Target, a dinitrogenase iron-molybdenum cofactor biosynthesis domain-containing protein: MKIALVTDDGKMISRHFGRASQYLVLSLENGEVVSRELRPKLSHHQKDHHEAQTHHNHGESEDQHHQRHVSMVEAIADCEVLICGGMGRGAYESMLRLKIKPIVTELTDVDEAVKAFLNGELVDHTELLH

Starting antibody Fv, with heavy (H:) and light (L:) chains each numbered sequentially: VH: QVQLQESGPGLVKPSETLSLTCTVSGFSINYNYWHWVRQAPGKGLEWLGVIIYGGLTIYNTPFTSRLTISVDTSKNQFSLKLSSVTAADTAVYYCARQDNRPFDHWGQGTLVTVSS VL: EIVLTQSPDFQSVTPKEKVTITCRASQSVSNALHWYQQKPDQSPKLLIKHASTLVSGIPSRFSGSGSGTDFTLTINSLEAEDAATYYCQQSYNAKSTFGQGTKLEIK

This is the structural model for those sequences.
């Protein structure tokens, strides 16, 4: 089983799905991490401007929004779970359509989040979606 | 509301495979943590294993060579297979959901007897 | 493996008395220790989570305490319906374990 954590440095979980530059991909086997890999993440070069545009794009279809999210998560198409500190509701719903299970966490440390995931205490905070 | 119900044969012959299914309603088995626990007659609870987010399995060490836990997402079910059974595998088998560490929902349990 | 040892294995008790059951872990489990009640022919029922948090709907005569390796379940003013077997469980790591159980009977 593979899981992805959204990060800029491979140590801290990003609170900004759209802006973050990397995925940390972990392969899990029998309750243990068996490999770790950093992968480049497609991000938009002007997050603040792009996010404002996305919120005000009344003429853009749900499928157009979804296709943007597909491009951003293509590097982790082999992962079952994505862990991030914050994301838009549209991104969250697009991942579910792609069979990637998003978890929005208050945890900031990668190692703490992985331990919590394995031990059954990682909470998905969907109230934090924007 | 979340409900769990075990089902399967109540009698299994020695050396054969014990097979049970837990049917889950009110919640998707693709999320959270789904456990098998057993209890031999007059004995305590014994944790067998877990399936995590419909894909990752972790087994209790004595059972790693004999135990398989799997999911059927189309039926919202997860299953137990225990191979090469003996009389020592006679027990009530429970399925349970883990929510933020404790097991908050349990099935009613099903007795499986291993006998000739 | 984290071993949980309960004490006592069995106790015959009088209604209205205070009952104390202990659970000792072979290594620290922080507060990841939970208590279950099991009556004959029934599934286990969660009473106390995270060492000391009373589950909604459980009578206030039940309480839990402890952290690390030593934990206690207390029943203040025992009722006849509290006759059952009690189990502690650790969820500190993915391979969960249970104590051997403590059976309470009414005198």
């Amino acid at each position: 089983m593979k899981i992805a954590l959204v990060t800029d440095d491979g140590k801290m979980i990003s609170r900004h799905f759209g802006r973050a530059s990397q995925y940390l991909v972990l392969s899990l086997e029998n309750g243990e991490v068996v490999s770790r890999e950093l992968r480049p993440k497609l991000s938009h070069h002007q997050k603040d401007h792009h996010e404002a545009q996305t919120h005000h794009n009344h003429g853009e279809s749900e499928d157009q929004h979804h296709q943007r999210h597909v491009s951003m998560v293509e590097a982790i198409a082999d992962c079952e779970v994505l862990i991030c500190g914050g994301m838009g509701r549209g991104a969250y719903e697009s991942m579910l359509r792609l069979k990637i299970k998003p978890i929005v966490t208050e945890l900031t440390d990668v190692d703490e989040a992985v331990k919590a995931f394995l031990n059954g205490e990682l909470v998905d905070h969907t109230e934090l979606l924007h | 509301q979340v409900q769990l119900q075990e089902s399967g044969p109540g009698l299994v012959k020695p050396s054969e495979t014990l097979s049970l299914t837990c049917t889950v309603s009110g919640f998707s088995i693709n999320y959270n943590y789904w456990h098998w626990v057993r209890q031999a007659p007059g004995k305590g609870l014994e944790w067998l294993g877990v399936i995590i987010y419909g894909g990752l399995t972790i087994y209790n060490t004595p059972f790693t060579s004999r135990l398989t836990i799997s999911v059927d997402t189309s039926k919202n079910q997860f299953s137990l297979k225990l191979s090469s059974v003996t009389a020592a595998d006679t027990a009530v088998y429970y399925c349970a959901r883990q929510d933020n560490r404790p097991f908050d929902h349990w099935g009613q349990g099903t007795l499986v007897t291993v006998s000739s | 493996e984290i071993v949980l040892t309960q004490s006592p294995d069995f106790q015959s008790v009088t209604p209205k008395e205070k009952v104390t059951i202990t659970c000792r872990a072979s290594q620290s489990v922080s507060n990841a220790l939970h208590w279950y009640q099991q009556k004959p022919d029934q599934s286990p029922k969660l009473l106390i989570k995270h060492a000391s948090t009373l589950v909604s709907g459980i009578p206030s005569r039940f309480s839990g305490s402890g952290s690390g390796t030593d934990f206690t379940l207390t029943i203040n003013s025992l009722e006849a319906e509290d006759a059952a077997t009690y189990y502690c469980q650790q969820s500190y790591n993915a391979k969960s374990t249970f104590g051997q159980g403590t059976k309470l009977e009414i005198k």

All structures and binding outcomes here are computed predictions, not measurements.

## Step 1: H:Leu56

Problem: True or false: H:Leu56Phe strengthens predicted binding to the target.

Solution: False; predicted binding gets weaker, so leucine stays. In CDR-H2, it rests against target Met1, Leu28 and Glu29. Phenylalanine keeps these neighbours and reaches target Leu118, but H:Tyr33 loses its packing against target Phe117. The larger ring may gain local contact at the expense of the fit nearby.

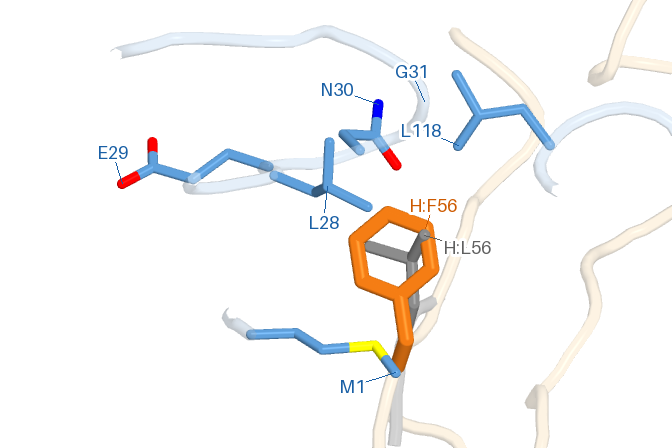
H:Leu56Phe, with the old side chain gray, the new one orange, and target residues including Met1, Leu28 and Leu118 blue. In every panel, a dashed line is a polar contact in that particular model; a bond that most other predictions lack is treated as absent in the text.

## Step 2: H:Leu56, H:Arg101 and L:Ala94

Problem: What is the expected binding outcome of H:Leu56Arg, H:Arg101His and L:Ala94His together?

Solution: Probably much diminished binding, and the baseline stands. In it, H:Leu56 covers target Met1 and Leu28, H:Arg101 in CDR-H3 forms a salt bridge with target Glu121, and the backbone of L:Ala94 in CDR-L3 hydrogen-bonds to target Asn119. The variant cannot be placed reliably. A charge on a hydrophobic patch could be costly, but no mutation is isolated here.

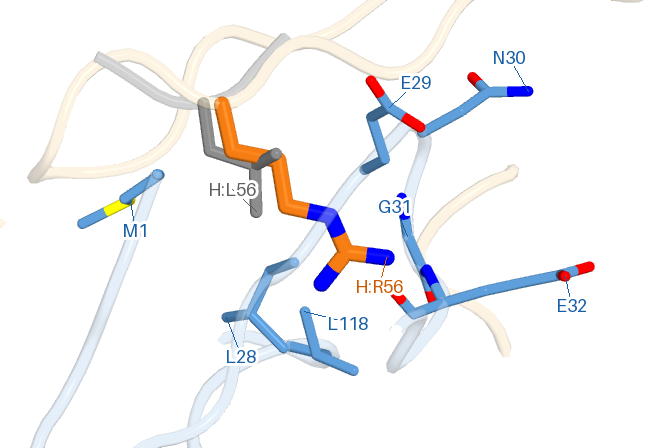
H:Leu56Arg, laid onto the baseline pose, near target Met1, Leu28 and Glu29.

## Step 3: H:Thr57, H:Ile58 and L:Asn93

Problem: Would a variant with H:Thr57Ser, H:Ile58Ser and L:Asn93Ser be predicted to bind more weakly than the baseline, or more strongly?

Solution: Far more weakly, most likely, so it is dropped. H:Thr57 only grazes target Asn30, as L:Asn93 does target Asn119, while H:Ile58 lies against target Gly31. Serine would offer that loop less nonpolar surface than isoleucine, though with combined mutations and no dependable pose the cause remains open.

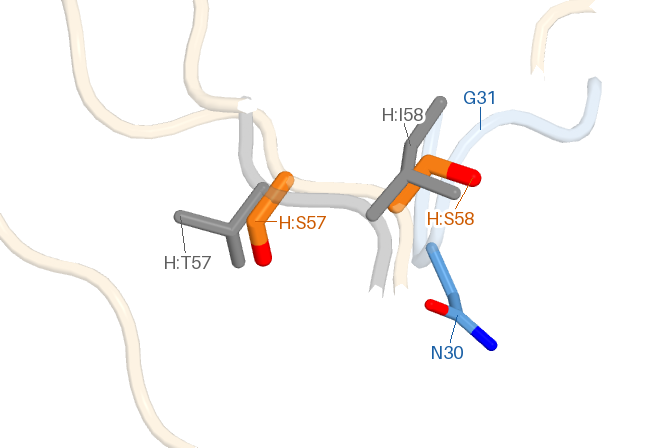
H:Ile58Ser and H:Thr57Ser beside target Asn30 and Gly31.

## Step 4: H:Asn100, H:Arg101 and L:Tyr92

Problem: Are H:Asn100Ser, H:Arg101Leu and L:Tyr92Arg together likely to hurt the interaction?

Solution: Yes, they are predicted to hurt it badly, and none is kept. In the baseline, H:Asn100 brushes target Gly120 and Glu121, H:Arg101 bonds to both, and the L:Tyr92 backbone hydrogen-bonds to target Asn119. The mutations move a positive charge from CDR-H3 to CDR-L3, but the resulting pose is too uncertain to show what matters.

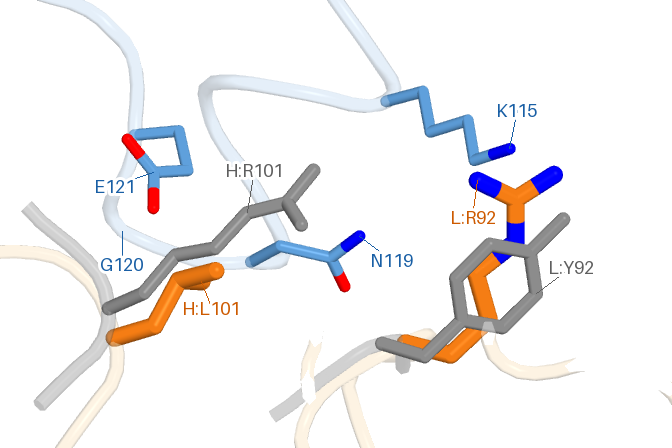
H:Arg101Leu and L:Tyr92Arg with target Lys115, Asn119, Gly120 and Glu121.

## Step 5: L:Tyr92

Problem: True or false: L:Tyr92Ile strengthens predicted binding.

Solution: False; predicted binding gets much weaker, and tyrosine stays. Its hydrogen bond to target Asn119 uses the backbone, which isoleucine also has, so that contact alone does not explain why no convincing pose emerges. Isoleucine branches close to the main chain and might distort CDR-L3.

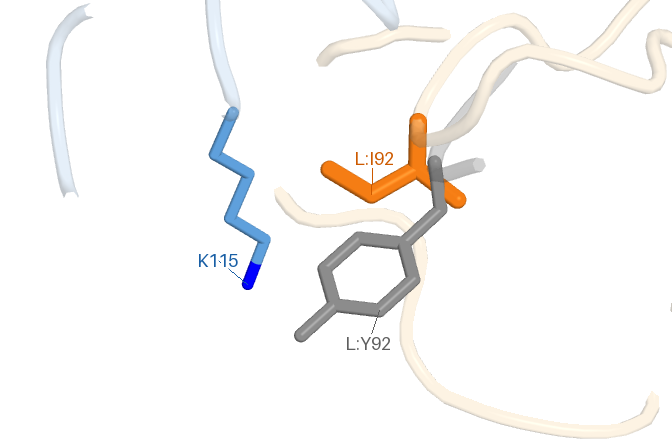
L:Tyr92Ile near target Lys115.

## Step 6: H:Leu56

Problem: What is the expected binding outcome of H:Leu56Tyr?

Solution: Probably diminished binding, so leucine remains. Tyrosine still touches target Met1 and Leu28, and trades contact with target Glu29 for hydrogen bonds to the backbone of target Asn30 and Gly31. The light chain also gains contacts. Yet, as in step 1, H:Tyr33 stops packing against target Phe117, suggesting that a ring at H:56 disturbs something more valuable than it adds.

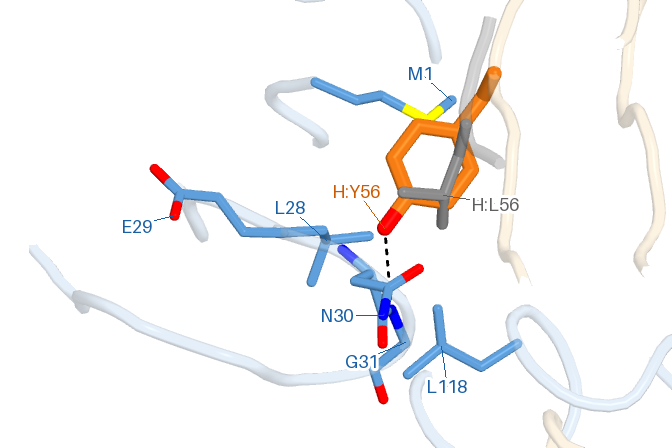
H:Leu56Tyr among target Met1, Leu28, Asn30 and Gly31.

## Step 7: H:Tyr33, H:Tyr53 and H:Ile58

Problem: Would H:Tyr33Ser, H:Tyr53Leu and H:Ile58Tyr make predicted binding weaker or stronger?

Solution: Much weaker, most likely, and the baseline holds. H:Tyr33 in CDR-H1 hydrogen-bonds to the backbone of target Phe117, while H:Tyr53 in CDR-H2 nestles against target Val81, Lys101, Ile103 and Phe117. Removing both rings while enlarging H:Ile58 beside target Gly31 plausibly spoils the fit, but there is no trustworthy pose to check.

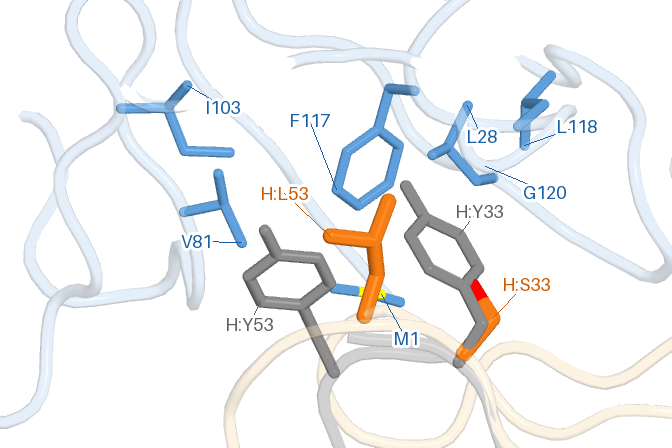
H:Tyr53Leu and H:Tyr33Ser, laid onto the baseline pose, near target Val81, Ile103, Phe117 and Gly120.

## Step 8: H:Tyr33

Problem: Is H:Tyr33Phe likely to hurt the interaction?

Solution: Yes, the predicted harm is large, so tyrosine stays. Phenylalanine retains the ring that lies against target Phe117 and Gly120 but lacks the hydroxyl that bonds to the target backbone. That small deletion leaves the antibody without a reliable placement, which suggests the hydrogen bond is an anchor.

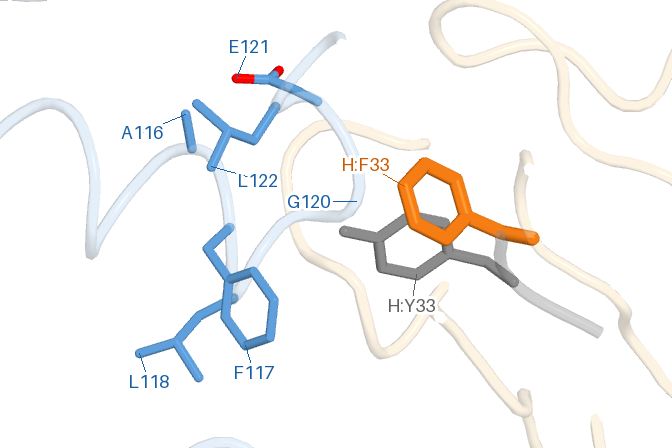
H:Tyr33Phe beside target Phe117, Leu118 and Gly120.

## Step 9: L:Ala94

Problem: True or false: L:Ala94Gly strengthens predicted binding.

Solution: False; predicted binding weakens, and alanine is retained. The backbone hydrogen bond to target Asn119 survives, and new bonds appear elsewhere, to target Asn30 and Lys115, so the contacts do not explain the decline. Glycine may make CDR-L3 more flexible and costlier to hold in place.

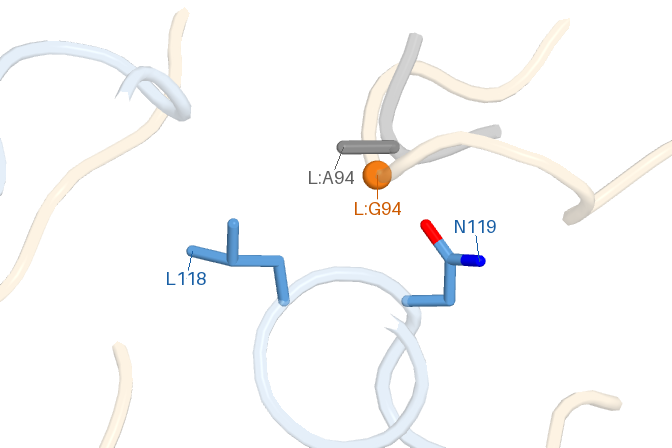
L:Ala94Gly beside target Leu118 and Asn119.

## Step 10: H:Arg101

Problem: What is the expected binding outcome of H:Arg101His alone?

Solution: Probably improved binding, and this variant becomes the baseline. Arginine's salt bridge to target Glu121 and its backbone bond to target Gly120 disappear, with histidine only skimming that glycine. In exchange, L:His50 and L:Ser91 hydrogen-bond to target Glu121, and H:Asn100 settles against target Val123. Removing the long arginine seems to let the light chain reach the glutamate. The loss in step 2 therefore probably comes from the other mutations or from the combination.

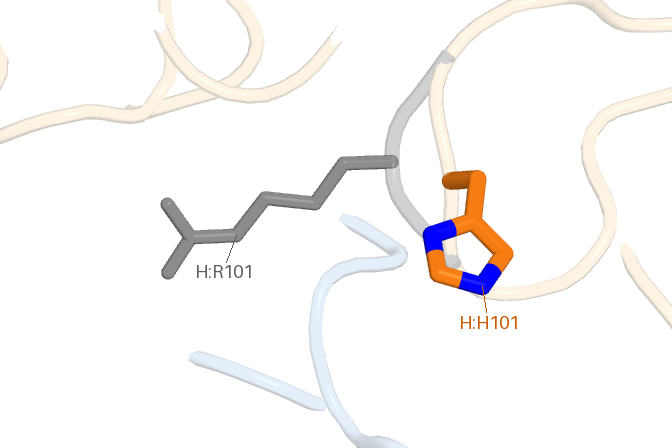
H:Arg101His, with the old binder laid onto the new pose and no target residue close enough to draw.

## Step 11: H:Tyr53, L:Tyr92 and L:Ala94

Problem: Would H:Tyr53Phe, L:Tyr92Asp and L:Ala94Gln make predicted binding weaker than the new baseline's, or stronger?

Solution: Far weaker, most likely, so they are discarded. In this baseline, L:Tyr92 engages target Lys115 and Asn119, and L:Ala94 touches target Leu118. Neither replacement holds a lasting contact, and the antibody shifts. H:Phe53 meets target Met1, but both it and H:Ile52 lose target Phe117. Losing the CDR-L3 foothold may drive the shift, though the mutations are not separated.

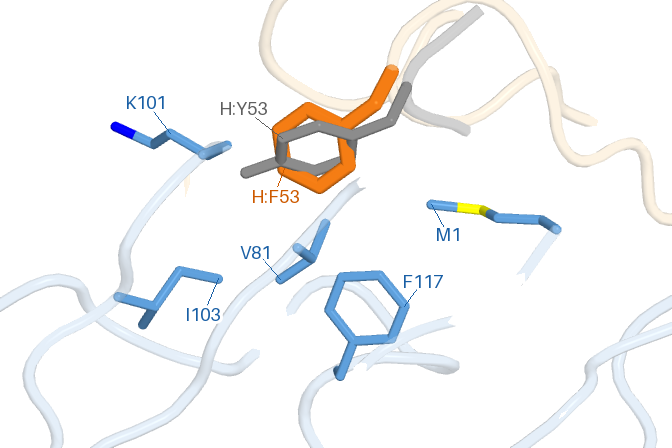
H:Tyr53Phe with target Met1, Val81, Lys101 and Phe117.

## Step 12: H:Tyr33, H:Gln98 and L:Asn93

Problem: Are H:Tyr33Thr, H:Gln98Thr and L:Asn93Glu likely to hurt the interaction?

Solution: Yes, predicted binding falls sharply, and the baseline stays. H:Gln98 in CDR-H3 hydrogen-bonds to the backbone of target Asn119 and Gly120, H:Tyr33 to that of target Phe117, and L:Asn93 makes only glancing contact. Threonines are probably too short to make the same bonds, although the variant's uncertain pose cannot confirm this.

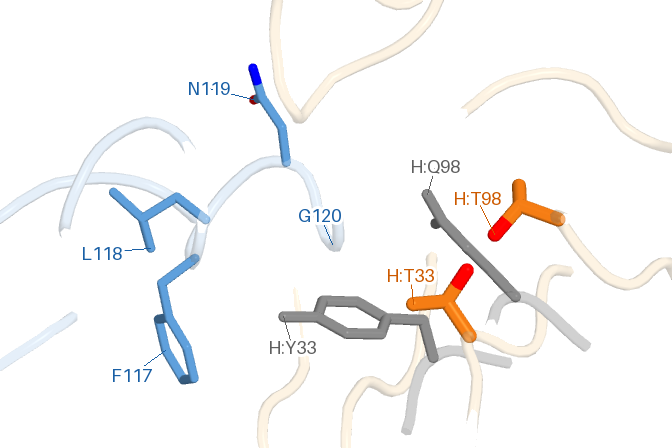
H:Tyr33Thr and H:Gln98Thr near target Phe117, Asn119 and Gly120.

## Step 13: H:Tyr33

Problem: True or false: H:Tyr33Leu strengthens predicted binding.

Solution: False; predicted binding gets far weaker, and the mutation is dropped. Leucine is hydrophobic, but offers neither a flat ring for target Phe117 and Gly120 nor a hydroxyl for the target backbone. No well-defined complex results, so nonpolar bulk appears insufficient here.

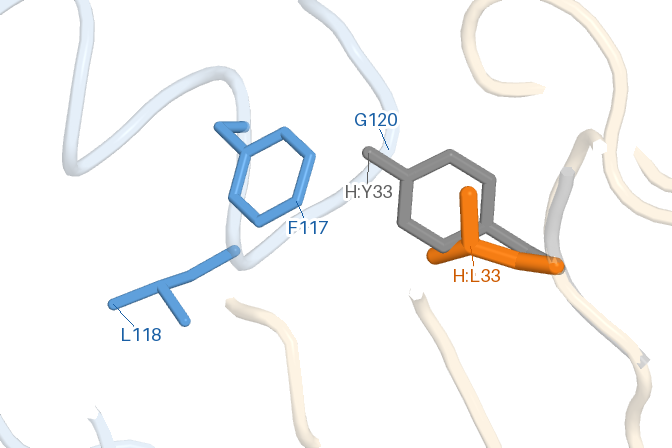
H:Tyr33Leu, laid onto the baseline pose, near target Phe117, Leu118 and Gly120.

## Step 14: H:His101

Problem: What is the expected binding outcome of H:His101Tyr?

Solution: Probably unchanged binding, so histidine stays. It hardly reaches target Gly120, and tyrosine finds no consistent partner on the target. This fits the idea that step 10 gains more from removing arginine than from anything particular to histidine.

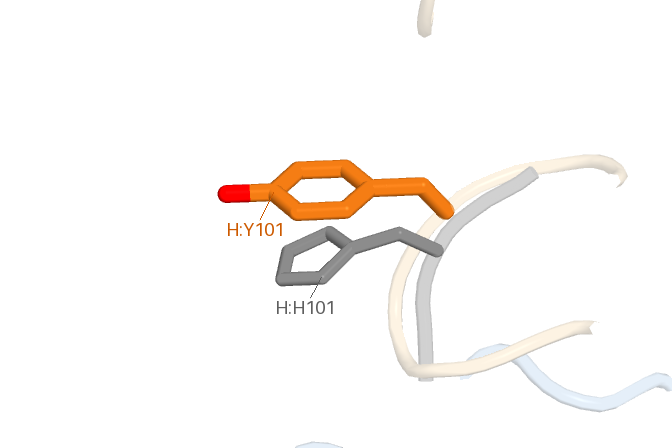
H:His101Tyr, with no target residue close enough to draw.

## Step 15: H:Tyr33

Problem: Would H:Tyr33Asn make predicted binding weaker or stronger?

Solution: Much weaker, most likely, and tyrosine remains. Asparagine can donate a hydrogen bond, but probably cannot span the distance to the backbone of target Phe117 or replace the ring's packing. The variant has no credible placement. Taken with the phenylalanine and leucine results, this suggests the position needs ring and hydroxyl together.

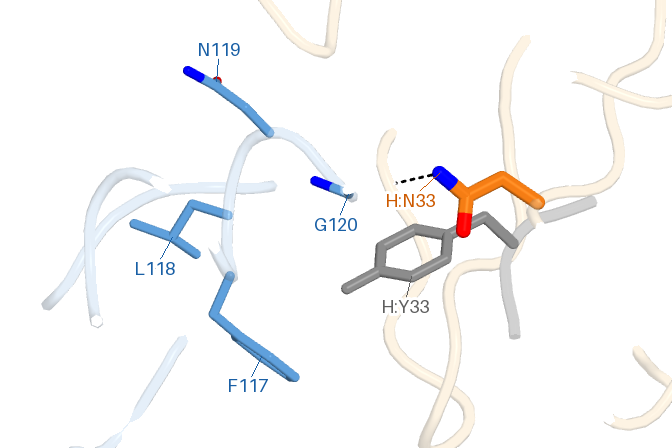
H:Tyr33Asn near target Phe117, Asn119 and Gly120.

## Step 16: H:Tyr31, H:Tyr53 and H:Gln98

Problem: Are H:Tyr31Ile, H:Tyr53Phe and H:Gln98Leu likely to hurt the interaction?

Solution: No, the predicted interaction stays about the same, and the baseline is kept. In CDR-H1, H:Ile31 gives up tyrosine's contact with target Lys101. H:Phe53 keeps target Lys101 and Phe117 but loses target Val81, while H:Leu98 touches target Gly120 without glutamine's hydrogen bonds. H:Ile52 also parts from target Phe117. The contacts do not explain why these losses cost so little.

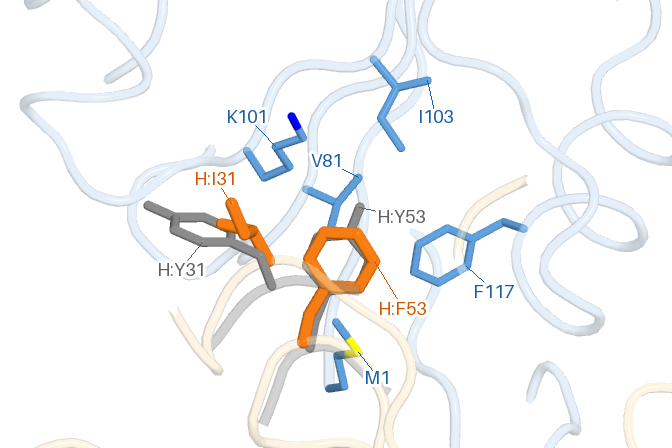
H:Tyr53Phe and H:Tyr31Ile with target Val81, Lys101 and Phe117.

## Step 17: H:Tyr53, H:Gln98 and L:Tyr92

Problem: True or false: H:Tyr53Phe, H:Gln98Leu and L:Tyr92Asn together strengthen predicted binding.

Solution: True, predicted binding improves, and all three enter the baseline. H:Phe53 keeps target Val81, Lys101 and Phe117 and adds target Ile103, a largely nonpolar setting that should suit a ring without a hydroxyl. H:Leu98 loses glutamine's bonds and only brushes the target. L:Asn92 keeps the backbone bond to target Asn119 and reaches target Lys115 with a side-chain hydrogen bond, a natural role for an amide. Step 16 shares the two heavy-chain mutations, which hints that L:Asn92 helps, but it also lacks H:Tyr31, so the credit cannot be assigned.

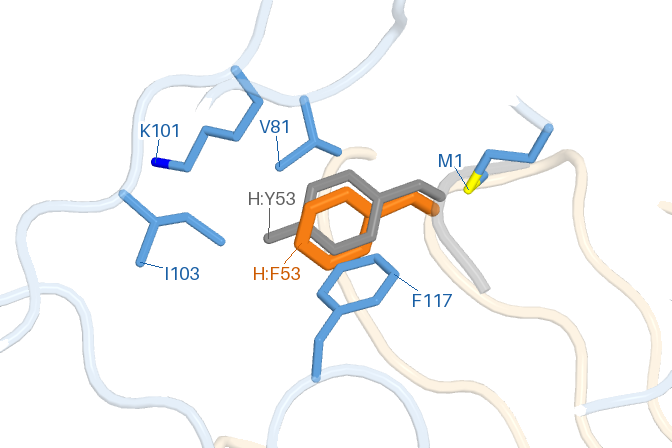
H:Tyr53Phe among target Val81, Lys101, Ile103 and Phe117.

## What the predictions favor

The best design comes from step 17 and carries H:Tyr53Phe, H:Gln98Leu, H:Arg101His and L:Tyr92Asn. Its interface is confidently modelled, and its predicted binding is far better than the starting antibody's.

Final sequence: VH: QVQLQESGPGLVKPSETLSLTCTVSGFSINYNYWHWVRQAPGKGLEWLGVIIFGGLTIYNTPFTSRLTISVDTSKNQFSLKLSSVTAADTAVYYCARLDNHPFDHWGQGTLVTVSS VL: EIVLTQSPDFQSVTPKEKVTITCRASQSVSNALHWYQQKPDQSPKLLIKHASTLVSGIPSRFSGSGSGTDFTLTINSLEAEDAATYYCQQSNNAKSTFGQGTKLEIK

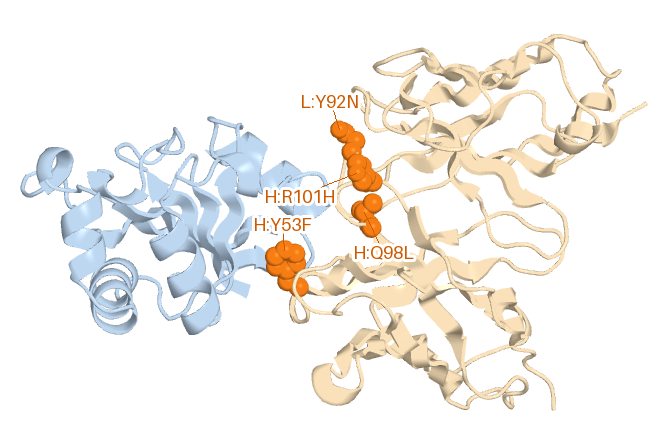
The whole final complex, with the target pale blue, the binder pale orange and the side chains that differ from the start as orange spheres.

The predictions favor a binder that grips the target from Lys115 to Val123. The clearest requirement is tyrosine at H:33, with its ring against target Phe117 and Gly120 and its hydroxyl on the target backbone. H:Ile52 and an aromatic residue at H:53 add nonpolar packing around target Phe117, while the aliphatic H:Leu56 and H:Ile58 cover target Met1 and Leu28 to Gly31.

On the polar side, the predictions prefer histidine or tyrosine to arginine at H:101, apparently leaving target Glu121 to L:His50 and L:Ser91. They accept asparagine or tyrosine at L:92 beside target Lys115, and favor alanine at L:94, with both backbones bonding to target Asn119. H:98 can do without a polar side chain, at least in the combinations tried.

They argue against replacing H:Tyr33, and against aromatic rings at H:56, isoleucine at L:92 and glycine at L:94. Added contacts alone are a poor guide, since several variants gain them and still lose predicted affinity.